Client: The target is a LuxR C-terminal-related transcriptional regulator from Oxalobacter.

Target sequence: MQETLLLTSREKEILDLSMKGIGCKQIALHLGISTSTVKKHRSSLMDETGASSMVELVGRMTDEKK

Starting minibinder: SNLMAKISKKYKDEFEAIDKLKDLEEQAEKEMEVIKRIVKEYGLEDSPDVQAVVKAMEENPLDLDVMIIKDKNGNKLLEVDAGNGHFILEIDQ

Co-folded model of the target and the binder:
Amino acid sequence: MQETLLLTSREKEILDLSMKGIGCKQIALHLGISTSTVKKHRSSLMDETGASSMVELVGRMTDEKK
Amino acid sequence: SNLMAKISKKYKDEFEAIDKLKDLEEQAEKEMEVIKRIVKEYGLEDSPDVQAVVKAMEENPLDLDVMIIKDKNGNKLLEVDAGNGHFILEIDQ
């Protein structure tokens, strides 16, 4: 894992919720934003981490917490 | 193969239109309708991954999570996750 991975505050919130197994609609409800906005942030997370999917990213991050 | 079907690009447009709805329950209902249509059109009923998604999305519609993603070559994929089930389909160019 890169120590220099820089996430915006919103990206970090969305990643944290995604790691808890919370989907796009529930994230949108929790944060008070649209599902389109959540998906835009998820796409940025995948671009920044090189993951091909949110399932891959969540799996990767879950293993790194150990 | 790893991907079960290559689906019509029209489905990308359908999911993007659903993303513009304000009502999350309406989004979920419409997403389930499109997924069921895809499953029938492409003969995916016997896939265990698809069966798991269909069951899970009917039980917990607001947990249904549909994304348009890209592979390393820029090909567009449909990722469907419903908590206890997950599958990915290729979207035709």

Consultant: All the structures and binding effects here come from computation rather than measurement.

Client: Would leucine in place of Ile69 and histidine in place of Glu79 be a step backward for this binder?

Consultant: Yes, predicted binding worsens greatly. In the binder's first strand, Leu69 still rests against target Met46 but loses isoleucine's contact with Ser53. In the second strand, His79 gives up glutamate's hydrogen bond to that same serine. Either loss could matter, and the starting design remains the parent sequence.

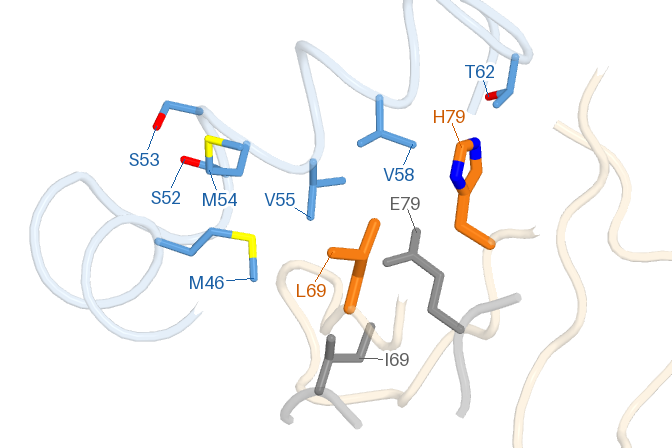
Leucine in place of Ile69 and histidine in place of Glu79 near target Met46 and Ser53, with old side chains gray, new ones orange and target residues blue. The close-ups each come from a single predicted structure, whose polar contacts are dashed; the text counts only contacts that most of the models share.

Client: Would leucine in place of Met67 bind any differently from the parent sequence?

Consultant: Yes, far more weakly, by prediction. Met67, in the first strand, lies against target Lys39 and Arg42. The leucine design cannot be placed reliably, so I can only infer that a branched side chain fits worse there than flexible methionine.

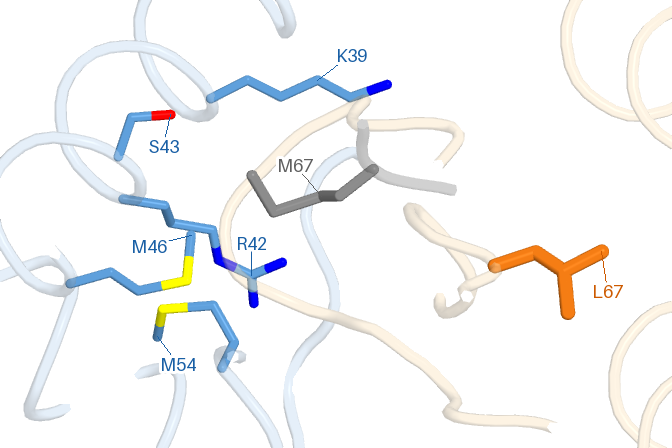
Leucine in place of Met67, overlaid on the earlier pose, near target Lys39 and Arg42.

Client: Is binding gained or reduced with phenylalanine in place of Asn2?

Consultant: Gained, the prediction says, and this becomes the parent sequence. Neither residue at this loop position makes steady contact with the target. Elsewhere, binder Glu79 now meets target Met54 and hydrogen-bonds to the backbone of Met54 and Val55. That may account for the gain, though the link to Phe2 is unclear.

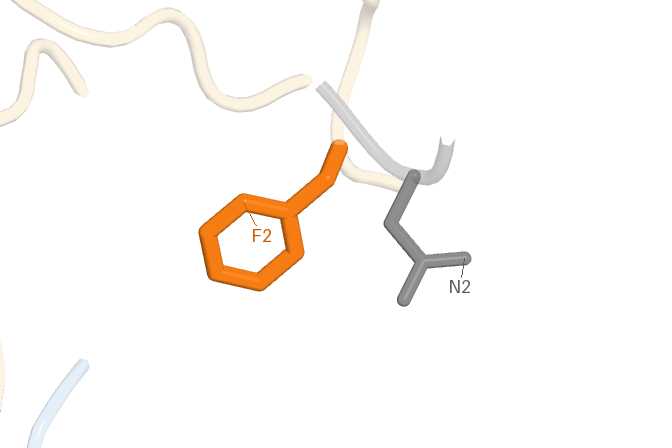
Phenylalanine in place of Asn2, with the old binder overlaid on the new pose and no target residue nearby.

Client: Does tyrosine in place of Asp19 cost us anything in binding?

Consultant: Yes, much of the predicted binding is lost. Asp19, in the first helix, forms a salt bridge with target Lys39, and its backbone hydrogen-bonds to target Thr35 and Ser36. Tyrosine still touches the lysine but loses the bridge and the Thr35 bond. Binder Glu31 also loses its bridge to that lysine, although binder Asp65 gains one. Negative charge probably matters at position 19.

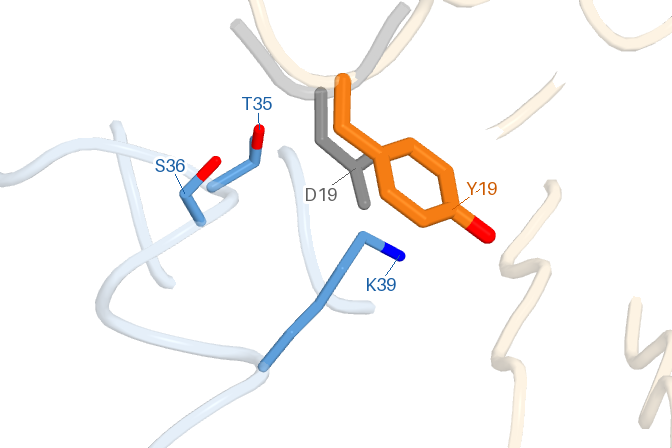
Tyrosine in place of Asp19 near target Thr35, Ser36 and Lys39.

Client: Would it be a step backward to put serine in place of Asp23, threonine in place of both Ile35 and Val53, and proline in place of Val66?

Consultant: Yes, modelled binding falls sharply, with no dependable bound arrangement. Of these binder residues only Val66 contacts the target, through a backbone hydrogen bond to Lys39. Proline could distort its strand, but the threonines could also destabilize their helices, so the blame cannot be assigned.

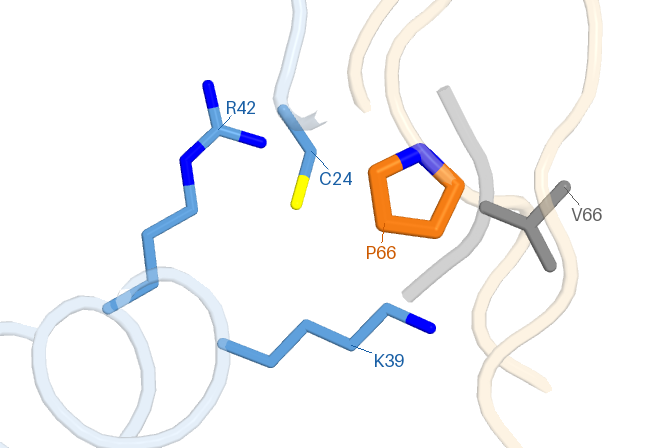
Proline in place of Val66 near target Cys24, Lys39 and Arg42.

Client: Would binding differ with histidine in place of Lys20, glutamate in place of Gln27, tryptophan in place of Glu31 and methionine in place of His86?

Consultant: Yes, it is expected to be far weaker. In the parent sequence, Lys20 grazes target Ser36, Gln27 hydrogen-bonds to target Thr35, Glu31 pairs with target Lys25 and Lys39, and His86 leans on target Val55. Tryptophan cannot form those salt bridges, a plausible cause, but the replacements come together and the new placement is uncertain.

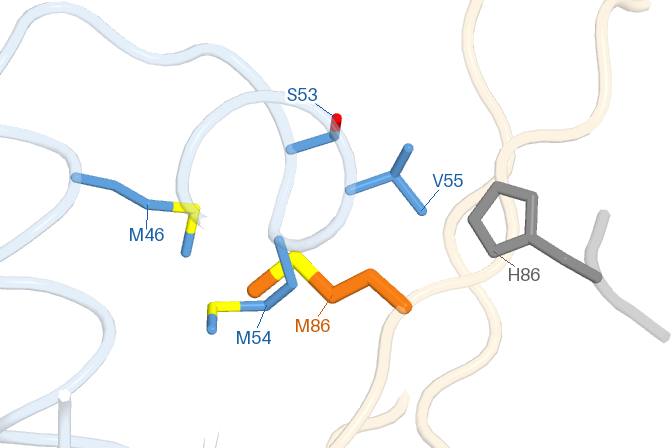
Methionine in place of His86, overlaid on the earlier pose, near target Met54 and Val55.

Client: Is binding gained or reduced with aspartate in place of Gln27?

Consultant: Reduced, in the prediction. From the second helix, glutamine both touches and hydrogen-bonds to target Thr35. Aspartate, a carbon shorter, settles against target Lys25 instead, and binder Glu79 stops resting on target Met54. Glutamine's reach and neutral amide seem better suited to the threonine.

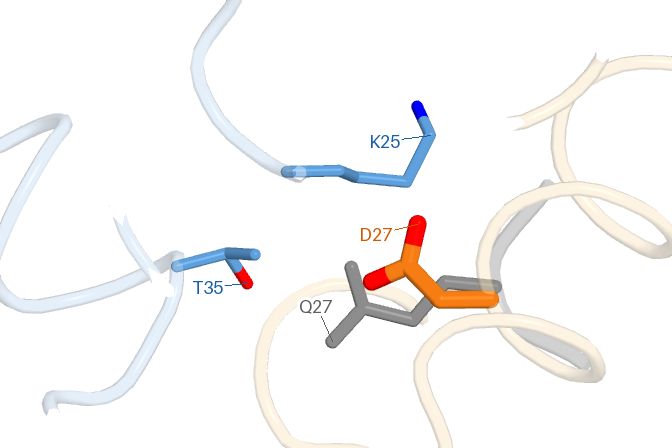
Aspartate in place of Gln27 near target Lys25 and Thr35.

Client: Do leucine in place of Ala28 and glutamine in place of Asp65 cost us anything?

Consultant: Yes, computed binding drops steeply, and no trustworthy pose emerges. Binder Ala28 sits against target Lys25, where leucine may be too bulky. Binder Asp65 nestles by target Gly23 and Cys24 and forms a salt bridge with Arg42, which neutral glutamine cannot do. Either replacement could be responsible.

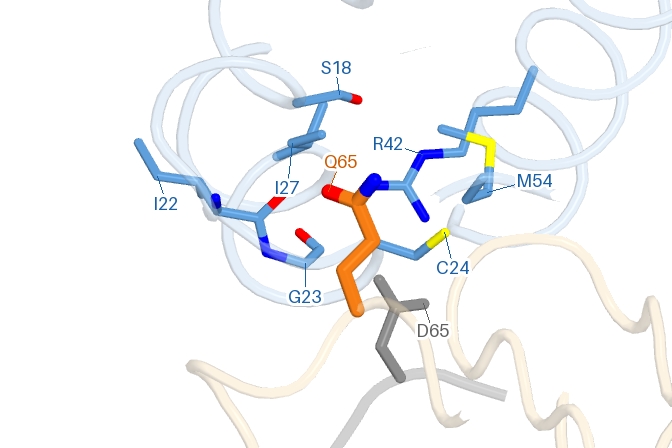
Glutamine in place of Asp65, overlaid on the earlier pose, near target Gly23, Cys24 and Arg42.

Client: Would valine in place of Asp19 and glycine in place of Asp71 set this binder back?

Consultant: Yes, predicted binding is far worse, and the binder's position is unresolved. Asp71 only brushes target Ser52, though glycine could loosen the first strand. Valine, like tyrosine earlier, removes the charge that pairs with target Lys39, making it the likelier suspect.

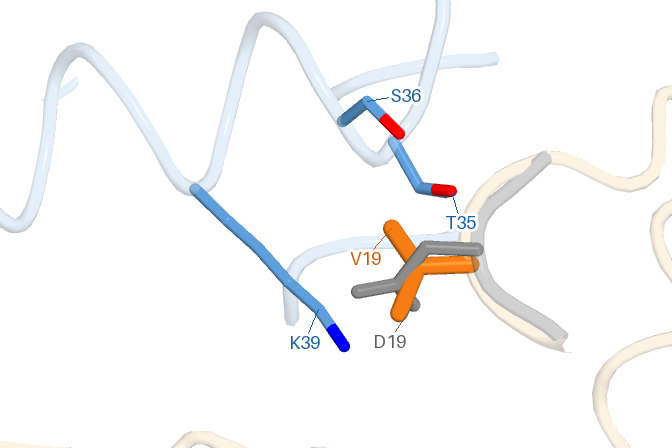
Valine in place of Asp19, overlaid on the earlier pose, near target Thr35, Ser36 and Lys39.

Client: Would arginine in place of Lys6 bind any differently from the parent sequence?

Consultant: No, essentially no differently, as modelled. The replacement preserves positive charge at a loop position where neither residue steadily touches the target. The parent sequence stays as it is.

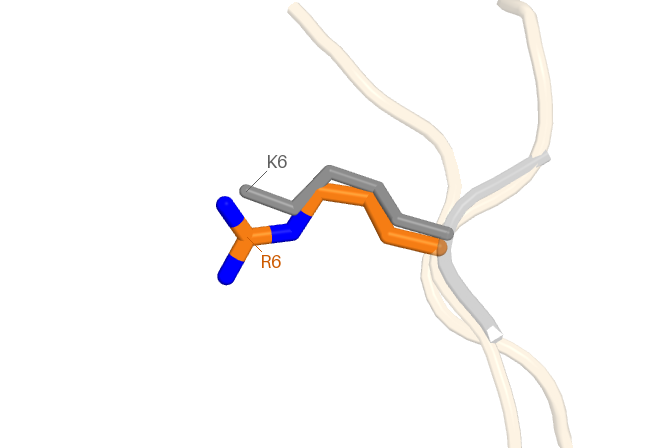
Arginine in place of Lys6, with no target residue close enough to draw.

Client: Is binding gained or reduced with serine in place of Asp23, tyrosine in place of Lys76, lysine in place of Asp81 and asparagine in place of Gln93?

Consultant: Predicted binding is gained, and all four enter the parent sequence. None of the old residues holds a steady target contact. Among the new ones only Lys81, in the second strand, reaches the target, lightly touching Gly21. So faint a contact explains little, and no single replacement earns the credit.

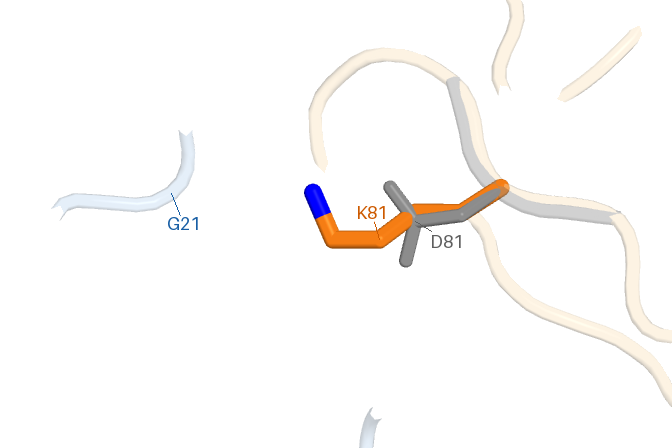
Lysine in place of Asp81 near target Gly21.

Client: Does aspartate in place of Met67 cost us any binding?

Consultant: Yes, the predicted loss is large. Aspartate still touches target Lys39 and even forms a salt bridge with Arg42, but no longer lies along that arginine as methionine does. Among other shifts, binder Glu31 loses its bridge to target Lys39. Together with the leucine result, this suggests that a long, flexible, nonpolar chain is worth more here than an added charge pair.

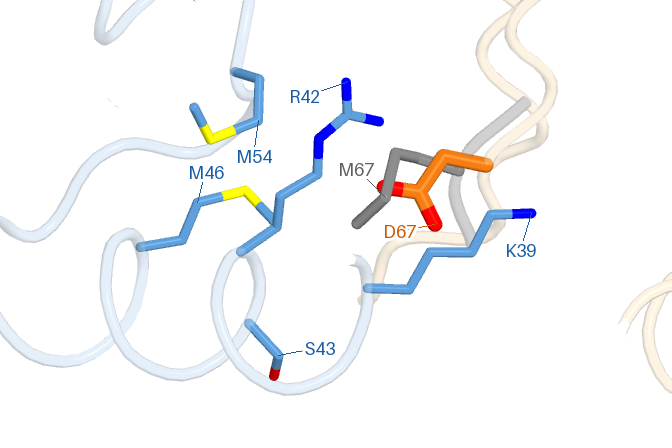
Aspartate in place of Met67 near target Lys39, Arg42 and Met46.

Client: Would phenylalanine in place of Leu77 be a step backward?

Consultant: Yes, modelled binding worsens. Leucine, in the second strand, skims target Ser52, while phenylalanine makes no lasting contact. Binder Met67 gains target Met46, but binder Glu31, Leu62 and Glu79 lose contacts with target Lys39, Lys25 and Met54, respectively. The larger ring may shift how the binder sits.

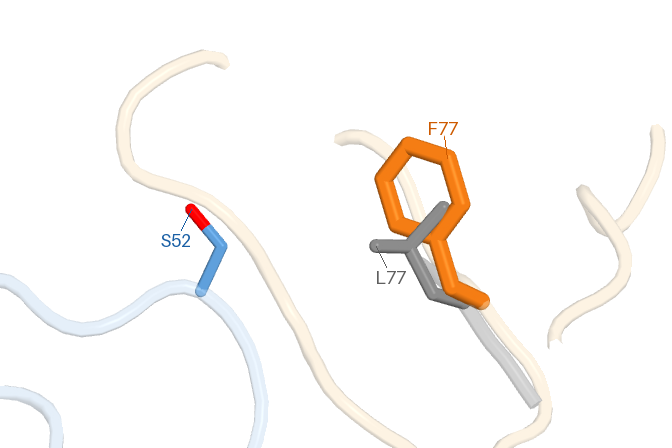
Phenylalanine in place of Leu77 near target Ser52.

Client: Would arginine in place of Lys6 with serine in place of Ile69 bind any differently?

Consultant: Yes, more strongly, by prediction, and both join the parent sequence. Ser69 keeps isoleucine's contact with target Met46 and trades the one with Ser53 for a hydrogen bond to the backbone of Ser52. Binder Met67 also reaches target Met46, although binder Leu62 leaves target Lys25 and binder Lys72 nears the like-charged target Arg60. Arg6 makes no steady contact and changes little alone, so the small hydroxyl side chain is the likelier source of the gain.

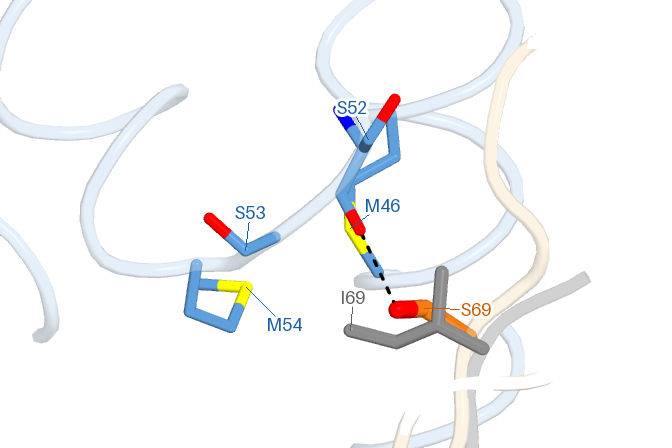
Serine in place of Ile69 near target Met46, Ser52 and Ser53.

Client: Is binding gained or reduced with arginine in place of Gln27?

Consultant: Greatly reduced, according to the prediction, with no reliable pose to inspect. Long, positive arginine may fail to reproduce glutamine's hydrogen bond to target Thr35, and nearby target Lys25 could repel it. Since aspartate also does worse, size and neutrality may both count.

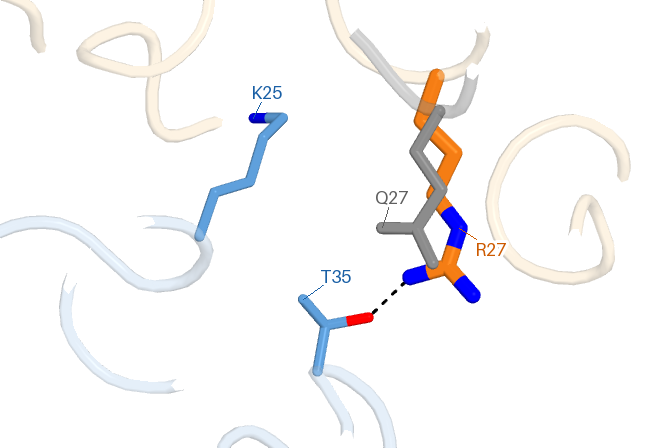
Arginine in place of Gln27 near target Lys25 and Thr35.

Client: Is there a cost to methionine in place of Asp19, serine in place of Asp65, arginine in place of Met67 and glutamine in place of Glu79?

Consultant: Yes, a heavy one in computed binding, and the new contacts are uncertain. The design removes acidic partners of target Lys39 and Arg42, puts a positive charge beside them, and alters the group that bonds to the backbone of target Met54 and Val55. Charge mismatch is plausible, but the effects cannot be separated.

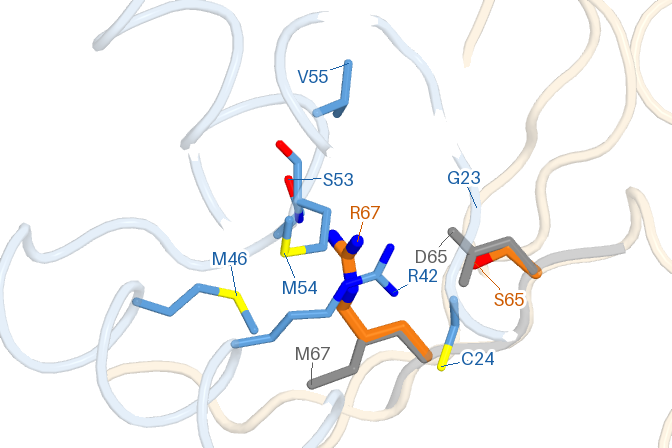
Arginine in place of Met67 and serine in place of Asp65, overlaid on the earlier pose, near target Cys24, Arg42 and Met46.

Client: Would methionine in place of Asp19 and histidine in place of Lys81 be a step backward?

Consultant: Yes, predicted binding worsens greatly. Met19 touches target Ser36 and Lys39 but lacks aspartate's salt bridge, and His81 loses the hydrogen bond that Lys81 now makes to the backbone of target Gly21. Binder Gln27 and Met67 also lose packing against target Thr35 and Lys39, respectively. Both replacements may contribute, though every design lacking Asp19 fares badly.

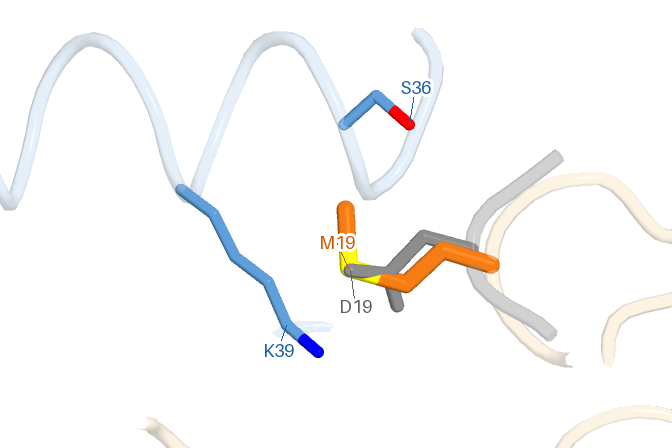
Methionine in place of Asp19 near target Ser36 and Lys39.

Client: Which design is best overall?

Consultant: The one carrying Phe2, Arg6, Ser23, Ser69, Tyr76, Lys81 and Asn93. It is predicted to bind far better than the start, with a confidently modelled interface.

Its sequence is: SFLMARISKKYKDEFEAIDKLKSLEEQAEKEMEVIKRIVKEYGLEDSPDVQAVVKAMEENPLDLDVMISKDKNGNYLLEVKAGNGHFILEIDN

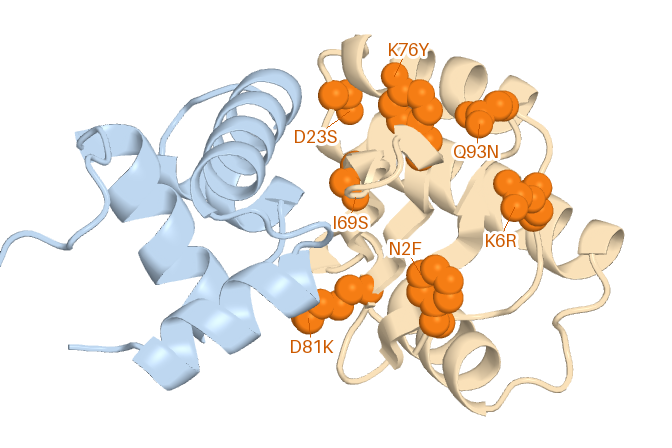
The final complex, with the target pale blue, the binder pale orange and side chains that differ from the start as orange spheres.

Client: What does this target want from a binder?

Consultant: The predictions favor acidic side chains facing its positive ones: binder Asp19 against target Lys39, Glu31 against target Lys25 and Lys39, and Asp65 against target Arg42. They favor flexible methionine at binder position 67, lying along target Lys39, Arg42 and Met46, and neutral glutamine at 27 for target Thr35. With less direct evidence, they favor hydrogen bonds to the target's backbone, from binder Ser69 to Ser52, Glu79 to Met54 and Val55, and Lys81 to Gly21.

They argue against removing those acids, putting a branched or charged residue at binder position 67, charging position 27, or placing a bulky ring at 77. Proline at 66 is suspect too, though it appears only alongside other replacements.